The target was muconolactone delta-isomerase from Actinomycetota.

Target sequence: MEFLVRTENTLPPDTPDDVRESLRKGERERAMQLRESGILKRLWRVPGRNATIGLYEAADPAELHDALVSLPMWKWMDITVEALATHPQEKAP

Starting minibinder: SEEELREILRGLEEWFSREFRRAAERGGGASDMRYLRRSRQFWRNILRIMLGLTPEEISEAIDRVFERILRRAESPLEAEVIRRLMAS

Here is the predicted structure of the unmutated complex.
Amino acid sequence: MEFLVRTENTLPPDTPDDVRESLRKGERERAMQLRESGILKRLWRVPGRNATIGLYEAADPAELHDALVSLPMWKWMDITVEALATHPQEKAP
Amino acid sequence: SEEELREILRGLEEWFSREFRRAAERGGGASDMRYLRRSRQFWRNILRIMLGLTPEEISEAIDRVFERILRRAESPLEAEVIRRLMAS
């Protein structure tokens, strides 16, 4: 099952630079692992906002949740989720 | 469907049962509470988008799950973490 997840980052703007950089590095590393496992399929930045859209492939919401909470910035993410189904036009050869 | 609701709520209950206990073991501080609040937000989203539940129905379903976990809490701090989340 595919999910589109929009995350808006609410990390306080006064967070020390070394803390913010450490979190960004950990987030990138964990996202790379999620890409390698096939759970994270694609990422987009949202112009003009501190926000990301991710396409995830997960067996169920629990697997998606486990992936998201493993991200270092989880505690500061405001999220929305869309569940996707295969469009009939994608099934026909 | 009623079956999908039961499966989603079972997954939610299993996750929060584990994570309330872990949060209490870490001290149940502000960082733990933020983590739990974000997870609750995720599951509210899932109930809304997959089952079309109203905000009231979602709150009632999650509260019933949290009340069950609270009844079997293993420590006073675990119980306090759960009550704090339910009140927020």
């Amino acid at each position: 099952m595919e999910f589109l997840v929009r995350t808006e980052n609410t990390l306080p703007p006064d967070t020390p630079d070394d803390v913010r950089e450490s979190l960004r590095k950990g987030e990138r590393e964990r996202a790379m692992q999620l890409r390698e496992s096939g759970i994270l399929k694609r990422l987009w930045r949202v112009p003009g906002r501190n926000a990301t859209i991710g396409l995830y492939e997960a067996a169920d919401p629990a697997e998606l949740h486990d992936a998201l909470v493993s991200l270092p910035m989880w505690k500061w993410m405001d999220i929305t989720v869309e569940a996707l189904a295969t469009h009939p036009q994608e099934k026909a050869p | 469907s009623e079956e999908e609701l039961r499966e989603i709520l079972r997954g939610l209950e299993e996750w929060f049962s584990r994570e309330f206990r872990r949060a209490a073991e870490r001290g149940g501080g502000a960082s733990d509470m933020r983590y739990l609040r974000r997870s609750r937000q995720f599951w509210r989203n899932i109930l809304r988008i997959m089952l079309g539940l109203t905000p009231e129905e979602i709150s009632e379903a999650i509260d019933r799950v949290f009340e069950r976990i609270l009844r079997r809490a293993e420590s006073p701090l675990e119980a306090e973490v759960i009550r704090r989340l339910m009140a927020s």

All structures and binding outcomes here were computed, and none was measured.

## Variant 1: R34S and N45Q

In the binder's second helix, R34 lay against target K75 and W76, while N45 only grazed the target strand at I79, T80 and V81. With R34S and N45Q, the design was predicted to bind better and became the incumbent. S34 made no lasting contact, but Q45 hydrogen-bonded to the backbone of target I79 and V81. Glutamine's extra methylene probably brought its amide within reach of the strand, though neither edit was tested alone.

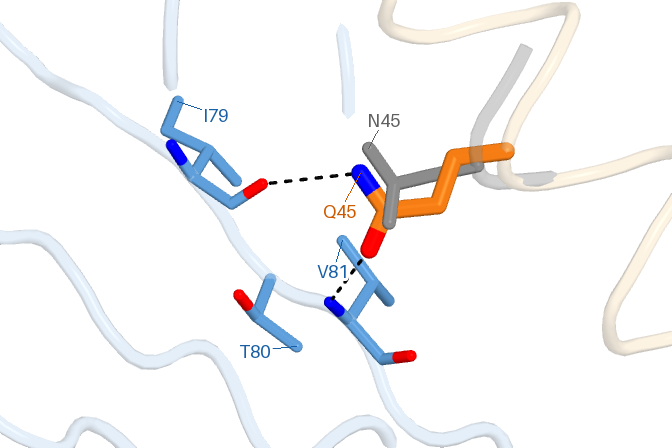
N45Q beside target I79, T80 and V81, with the old side chain gray, the new one orange and target residues blue. In every panel, a dashed line is a polar contact in that particular model; a bond that most other predictions lack is treated as absent in the text.

## Variant 2: R38N

R38N shortened a side chain that touched target W74 and K75 and hydrogen-bonded to the backbone of K75 and M77. Computed binding went up, and the edit was carried forward. N38 kept those bonds and added one to the backbone of target W74, suggesting that a compact amide fitted this loop more neatly.

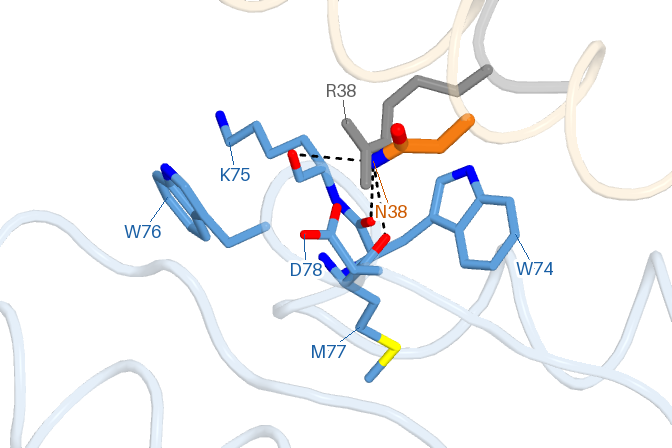
R38N beside target W74 through D78.

## Variant 3: Y35E and F42K

Y35E replaced a ring resting on target V69 and W74, and F42K replaced one nestled among target L64, H65, L68, I79 and V81. The variant was far less likely to bind, by the model, and could not be placed reliably. Burying lysine's charge in that largely hydrophobic patch was a plausible cause.

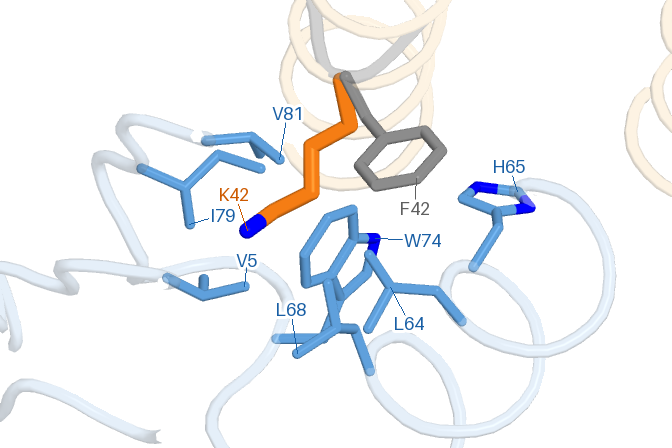
F42K overlaid on the incumbent's position, among target L64, H65, L68, I79 and V81.

## Variant 4: S39D and I46W

Binder S39 hydrogen-bonded to target H65 and W74, and binder I46 touched target P61. S39D with I46W sent computed binding sharply down, leaving no trustworthy arrangement of the complex. Either a partly buried carboxylate or an oversized indole could have been responsible.

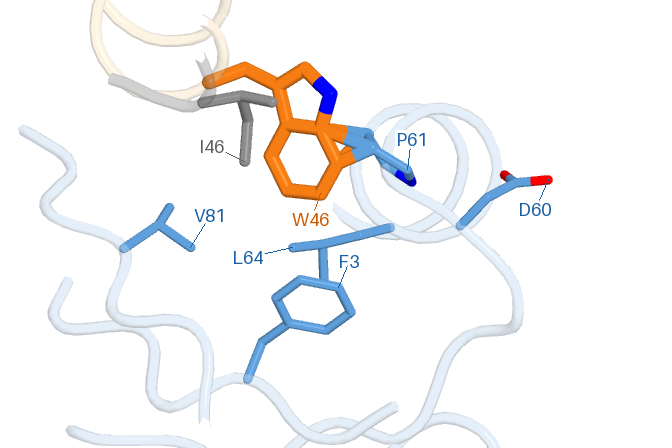
I46W near target F3, P61, L64 and V81.

## Variant 5: N38E

N38E put an acid in place of the amide bonded to the backbone of target W74, K75 and M77. This edit alone was predicted to make binding much worse. E38 still touched and hydrogen-bonded to target W74, but the backbone bonds were gone. Glutamate cannot donate hydrogen bonds to carbonyls, and its charge may have been repelled by them.

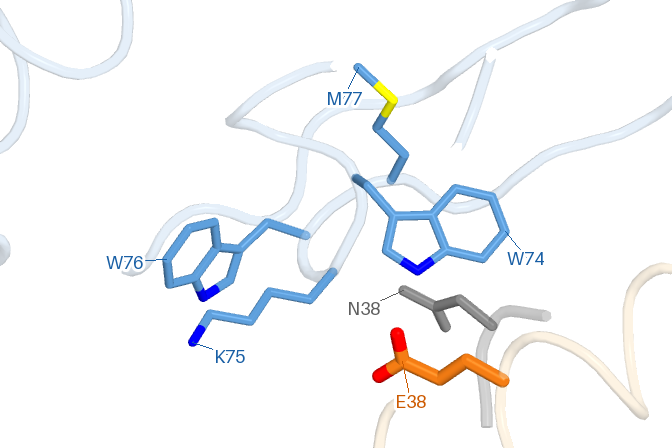
N38E beside target W74 through M77.

## Variant 6: S34Y and M50W

S34Y enlarged a residue touching target K75, and M50W enlarged one touching target M1 and P61. The pair was predicted to bind worse. Y34 hardly reached target K75, whereas W50 spread over target M1, F3, P61 and A83. The contacts did not clearly explain the loss.

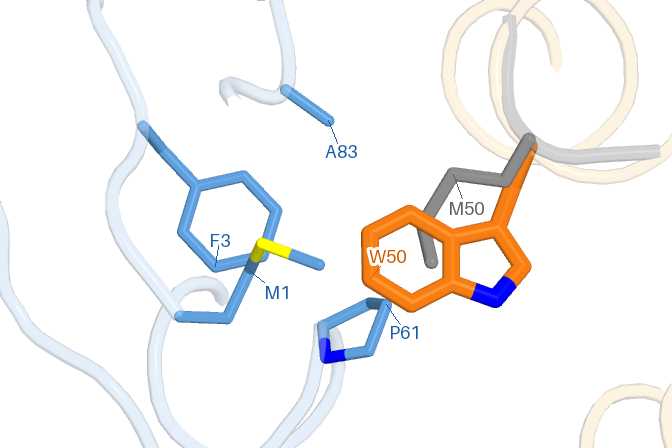
M50W among target M1, F3, P61 and A83.

## Variant 7: Y35R and I49N

Y35R changed the ring on target V69 and W74, and I49N changed the side chain on target V81 and E82. Computed binding held about level, so the incumbent stayed. R35 lay against target W74 and K75, and N49 bonded to the backbone of target V81. These new contacts may have offset the lost hydrophobic packing.

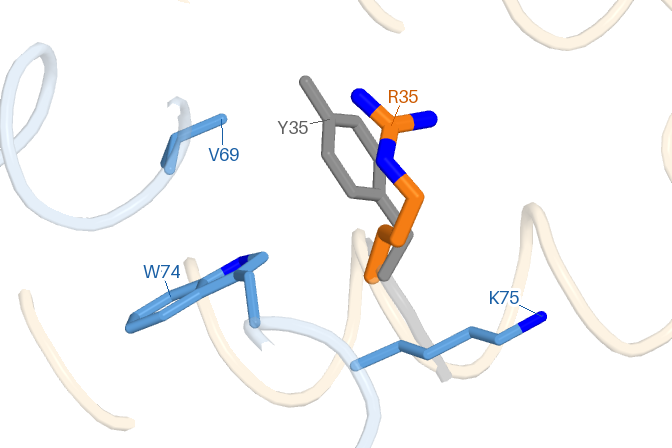
Y35R near target V69, W74 and K75.

## Variant 8: S34R and I49S

S34R restored arginine where serine touched target K75, while I49S trimmed the residue on target V81 and E82. The variant was about as likely to bind as the incumbent, by the model, and was not kept. R34 still met target K75, and S49 touched target E82 and bonded to the A83 backbone. Position 49 apparently did not require a hydrophobic side chain.

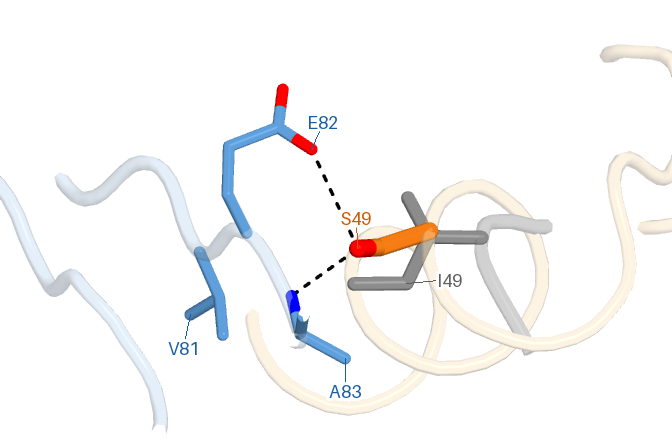
I49S beside target V81, E82 and A83.

## Variant 9: S34D and W43M

S34D put an acid next to target K75, and W43M removed the indole covering target P61, A62 and H65. Predicted binding was far worse, with no dependable docking. Methionine probably could not replace that broad flat surface, although the aspartate may have shared the blame.

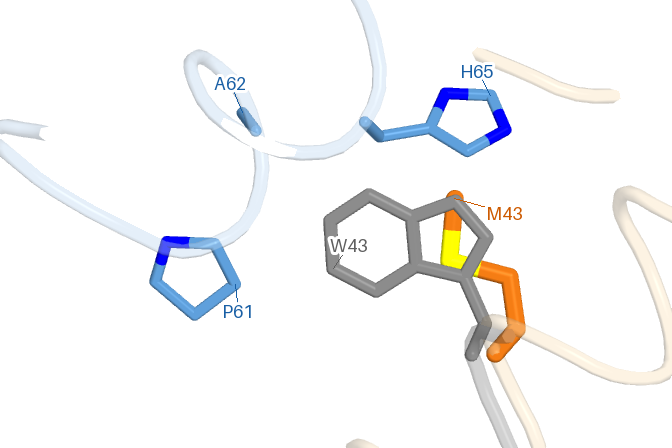
W43M near target P61, A62 and H65.

## Variant 10: S34A and I46L

S34A and I46L altered the residues touching target K75 and P61, respectively. Computed binding fell steeply. A34 only brushed target K75, and L46 still met target P61, so the contacts offered little explanation for so large a drop. Leucine's different branching or the missing serine hydroxyl may have mattered.

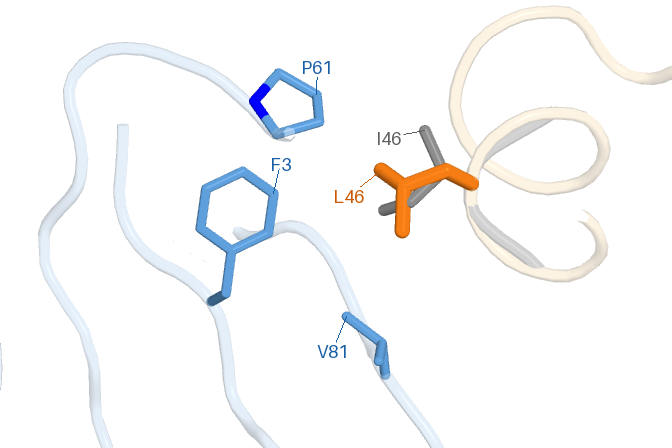
I46L near target F3, P61 and V81.

## Variant 11: W43I and I49Y

W43I shrank the residue over target P61, A62 and H65, while I49Y enlarged the one on target V81 and E82. The model made this variant much less likely to bind and gave it no reliable placement. A second loss on replacing W43 suggested that the indole was important, though again another edit came with it.

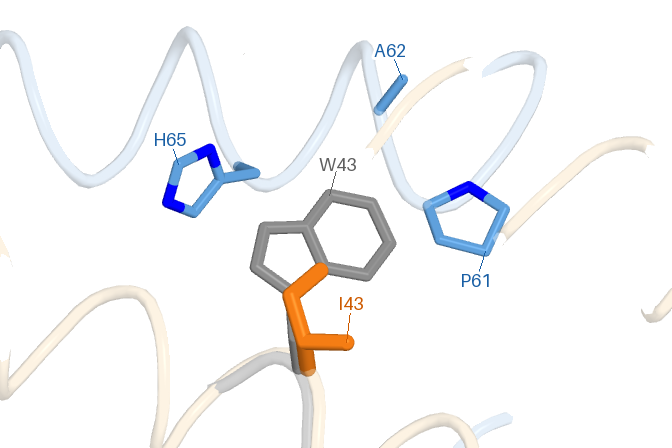
W43I near target P61, A62 and H65.

## Variant 12: N38A and I49S

N38A removed the amide bonded to the target's W74, K75 and M77 backbone, and I49S changed the contact with target V81 and E82. Predicted binding scarcely moved, and the incumbent stood. A38 touched target W74, while S49 again bonded to the target A83 backbone. Unless S49 compensated, the loop bonds were dispensable, which would point to glutamate's charge or bulk as the trouble with N38E.

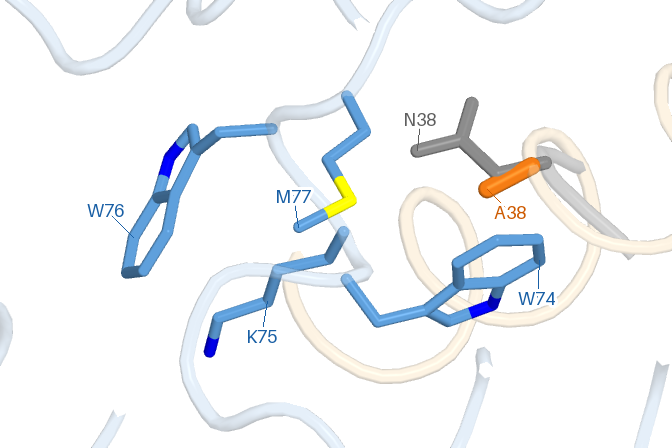
N38A beside target W74 through M77.

## Variant 13: S31D and F42N

S31D replaced a hydrogen-bond partner of target K75, and F42N replaced the ring among target L64, H65, L68, I79 and V81. The pair was predicted to bind far worse, and no convincing complex emerged. As with F42K, a polar group probably suited this patch poorly, though S31D could have contributed.

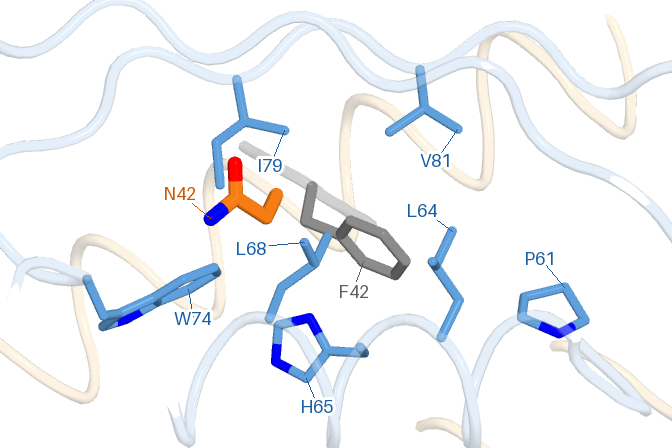
F42N among target L64, H65, L68, I79 and V81.

## Variant 14: Y35F and Q45H

Y35F took the hydroxyl off the ring on target V69 and W74, and Q45H replaced the amide bonded to the target I79 and V81 backbone. Computed binding was essentially unchanged, and neither edit was kept. F35 preserved tyrosine's contacts, while H45 kept the bond to target I79 and lay against T80 and V81. Histidine seemed an adequate substitute as a backbone partner.

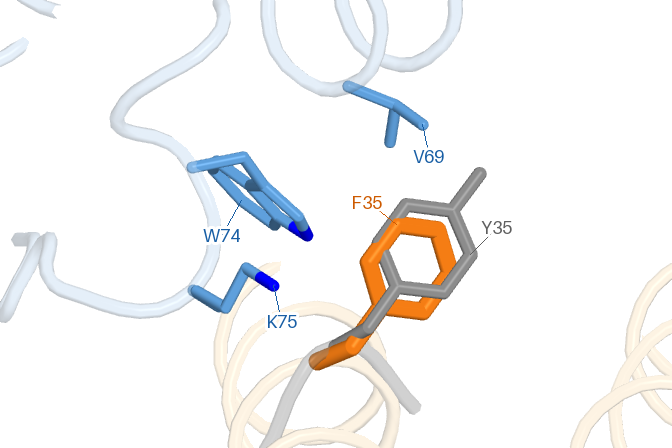
Y35F near target V69, W74 and K75.

## Variant 15: Y35F and M50D

The same Y35F edit, over target V69 and W74, was paired with M50D, where methionine touched target M1 and P61. The variant was predicted to bind about as well, leaving the incumbent in place. F35 held its contacts, and D50 only skimmed target P61. Methionine's packing therefore appeared to contribute little.

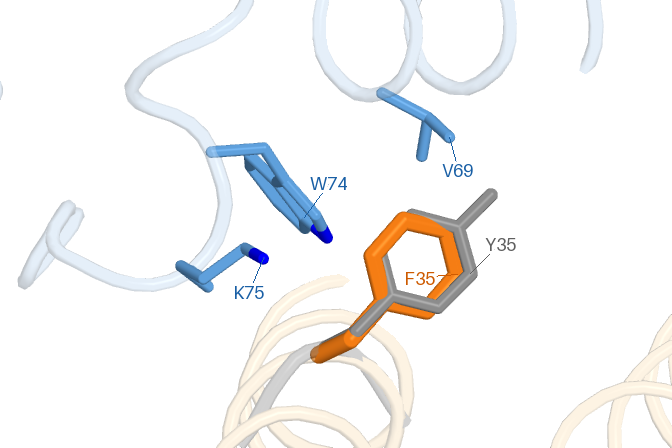
Y35F alongside target V69, W74 and K75.

## Variant 16: Y35E and I46V

Y35E replaced the ring on target V69 and W74, and I46V shortened the residue on target P61. Binding was about equally likely, by the model, so the incumbent remained. E35 lay along target W74 and K75, and V46 still reached target P61. Tolerance of E35 implicated F42K in variant 3. Valine shares isoleucine's beta branch, which may be why it was accommodated.

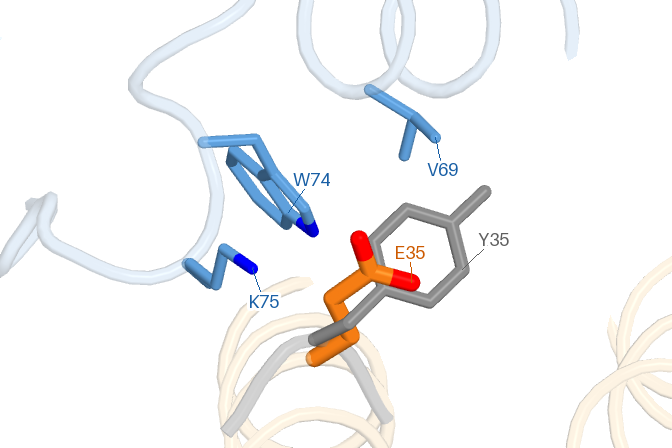
Y35E near target V69, W74 and K75.

## Variant 17: Y35R and I49T

Y35R, at the contact with target V69 and W74, now came with I49T, at the contact with target V81 and E82. Computed binding rose, and this became the incumbent. R35 rested on target W74 and K75. T49 packed along target V81, E82 and A83, hydrogen-bonding to E82 and to the A83 backbone. Variant 7 differed only in having N49, so threonine accounted for the advantage over it, probably by combining a methyl for packing with a hydroxyl for bonding.

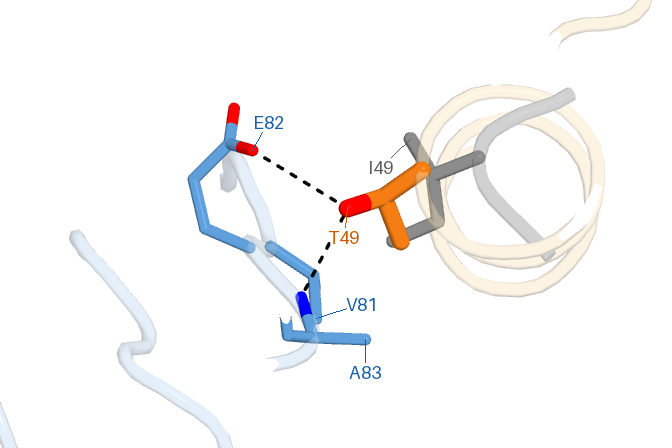
I49T beside target V81, E82 and A83.

## Variant 18: S31G

S31G removed the side chain hydrogen-bonded to target K75. Predicted binding stayed much the same, and serine was retained. G31 made only a glancing contact with target K75, suggesting that the bond had been worth little.

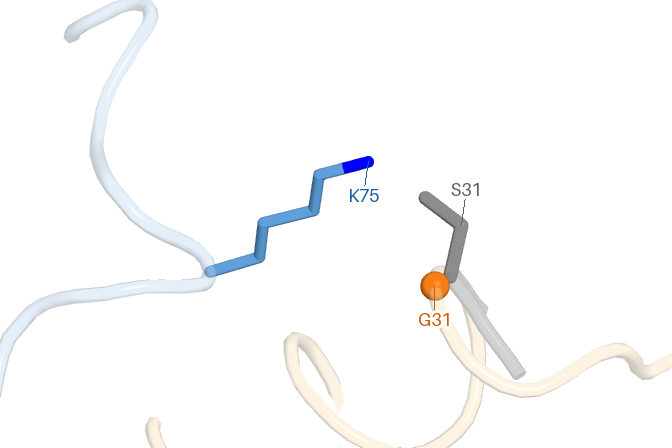
S31G near target K75.

## The final design

Variant 17 was the best overall. It carried R34S, Y35R, R38N, N45Q and I49T, and was predicted, with a confidently modelled interface, to bind far better than the start.

Final sequence: SEEELREILRGLEEWFSREFRRAAERGGGASDMSRLRNSRQFWRQILRTMLGLTPEEISEAIDRVFERILRRAESPLEAEVIRRLMAS

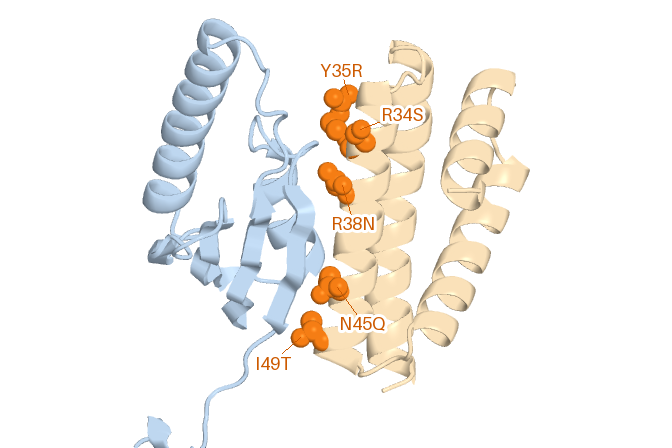
The whole final complex, with the target pale blue, the binder pale orange and side chains changed from the start as orange spheres.

The predictions favored a binder helix with an aromatic center: F42 in the patch formed by target L64, L68, I79 and V81, and W43 across target P61, A62 and H65. Beside these, a beta-branched isoleucine or valine at 46 seemed to suit target P61. On the flanks, the favored side chains were neutral, polar and able to reach the target backbone: N38 at the target's W74 loop, and glutamine or histidine at 45 with threonine at 49 along its I79 to A83 strand.

Binder position 35 accepted varied chemistry, 31 tolerated glycine and 50 tolerated aspartate. The predictions argued directly against glutamate at 38. With the uncertainty of paired edits, they also argued against polar residues at 42, loss of the indole at 43, and leucine or tryptophan at 46.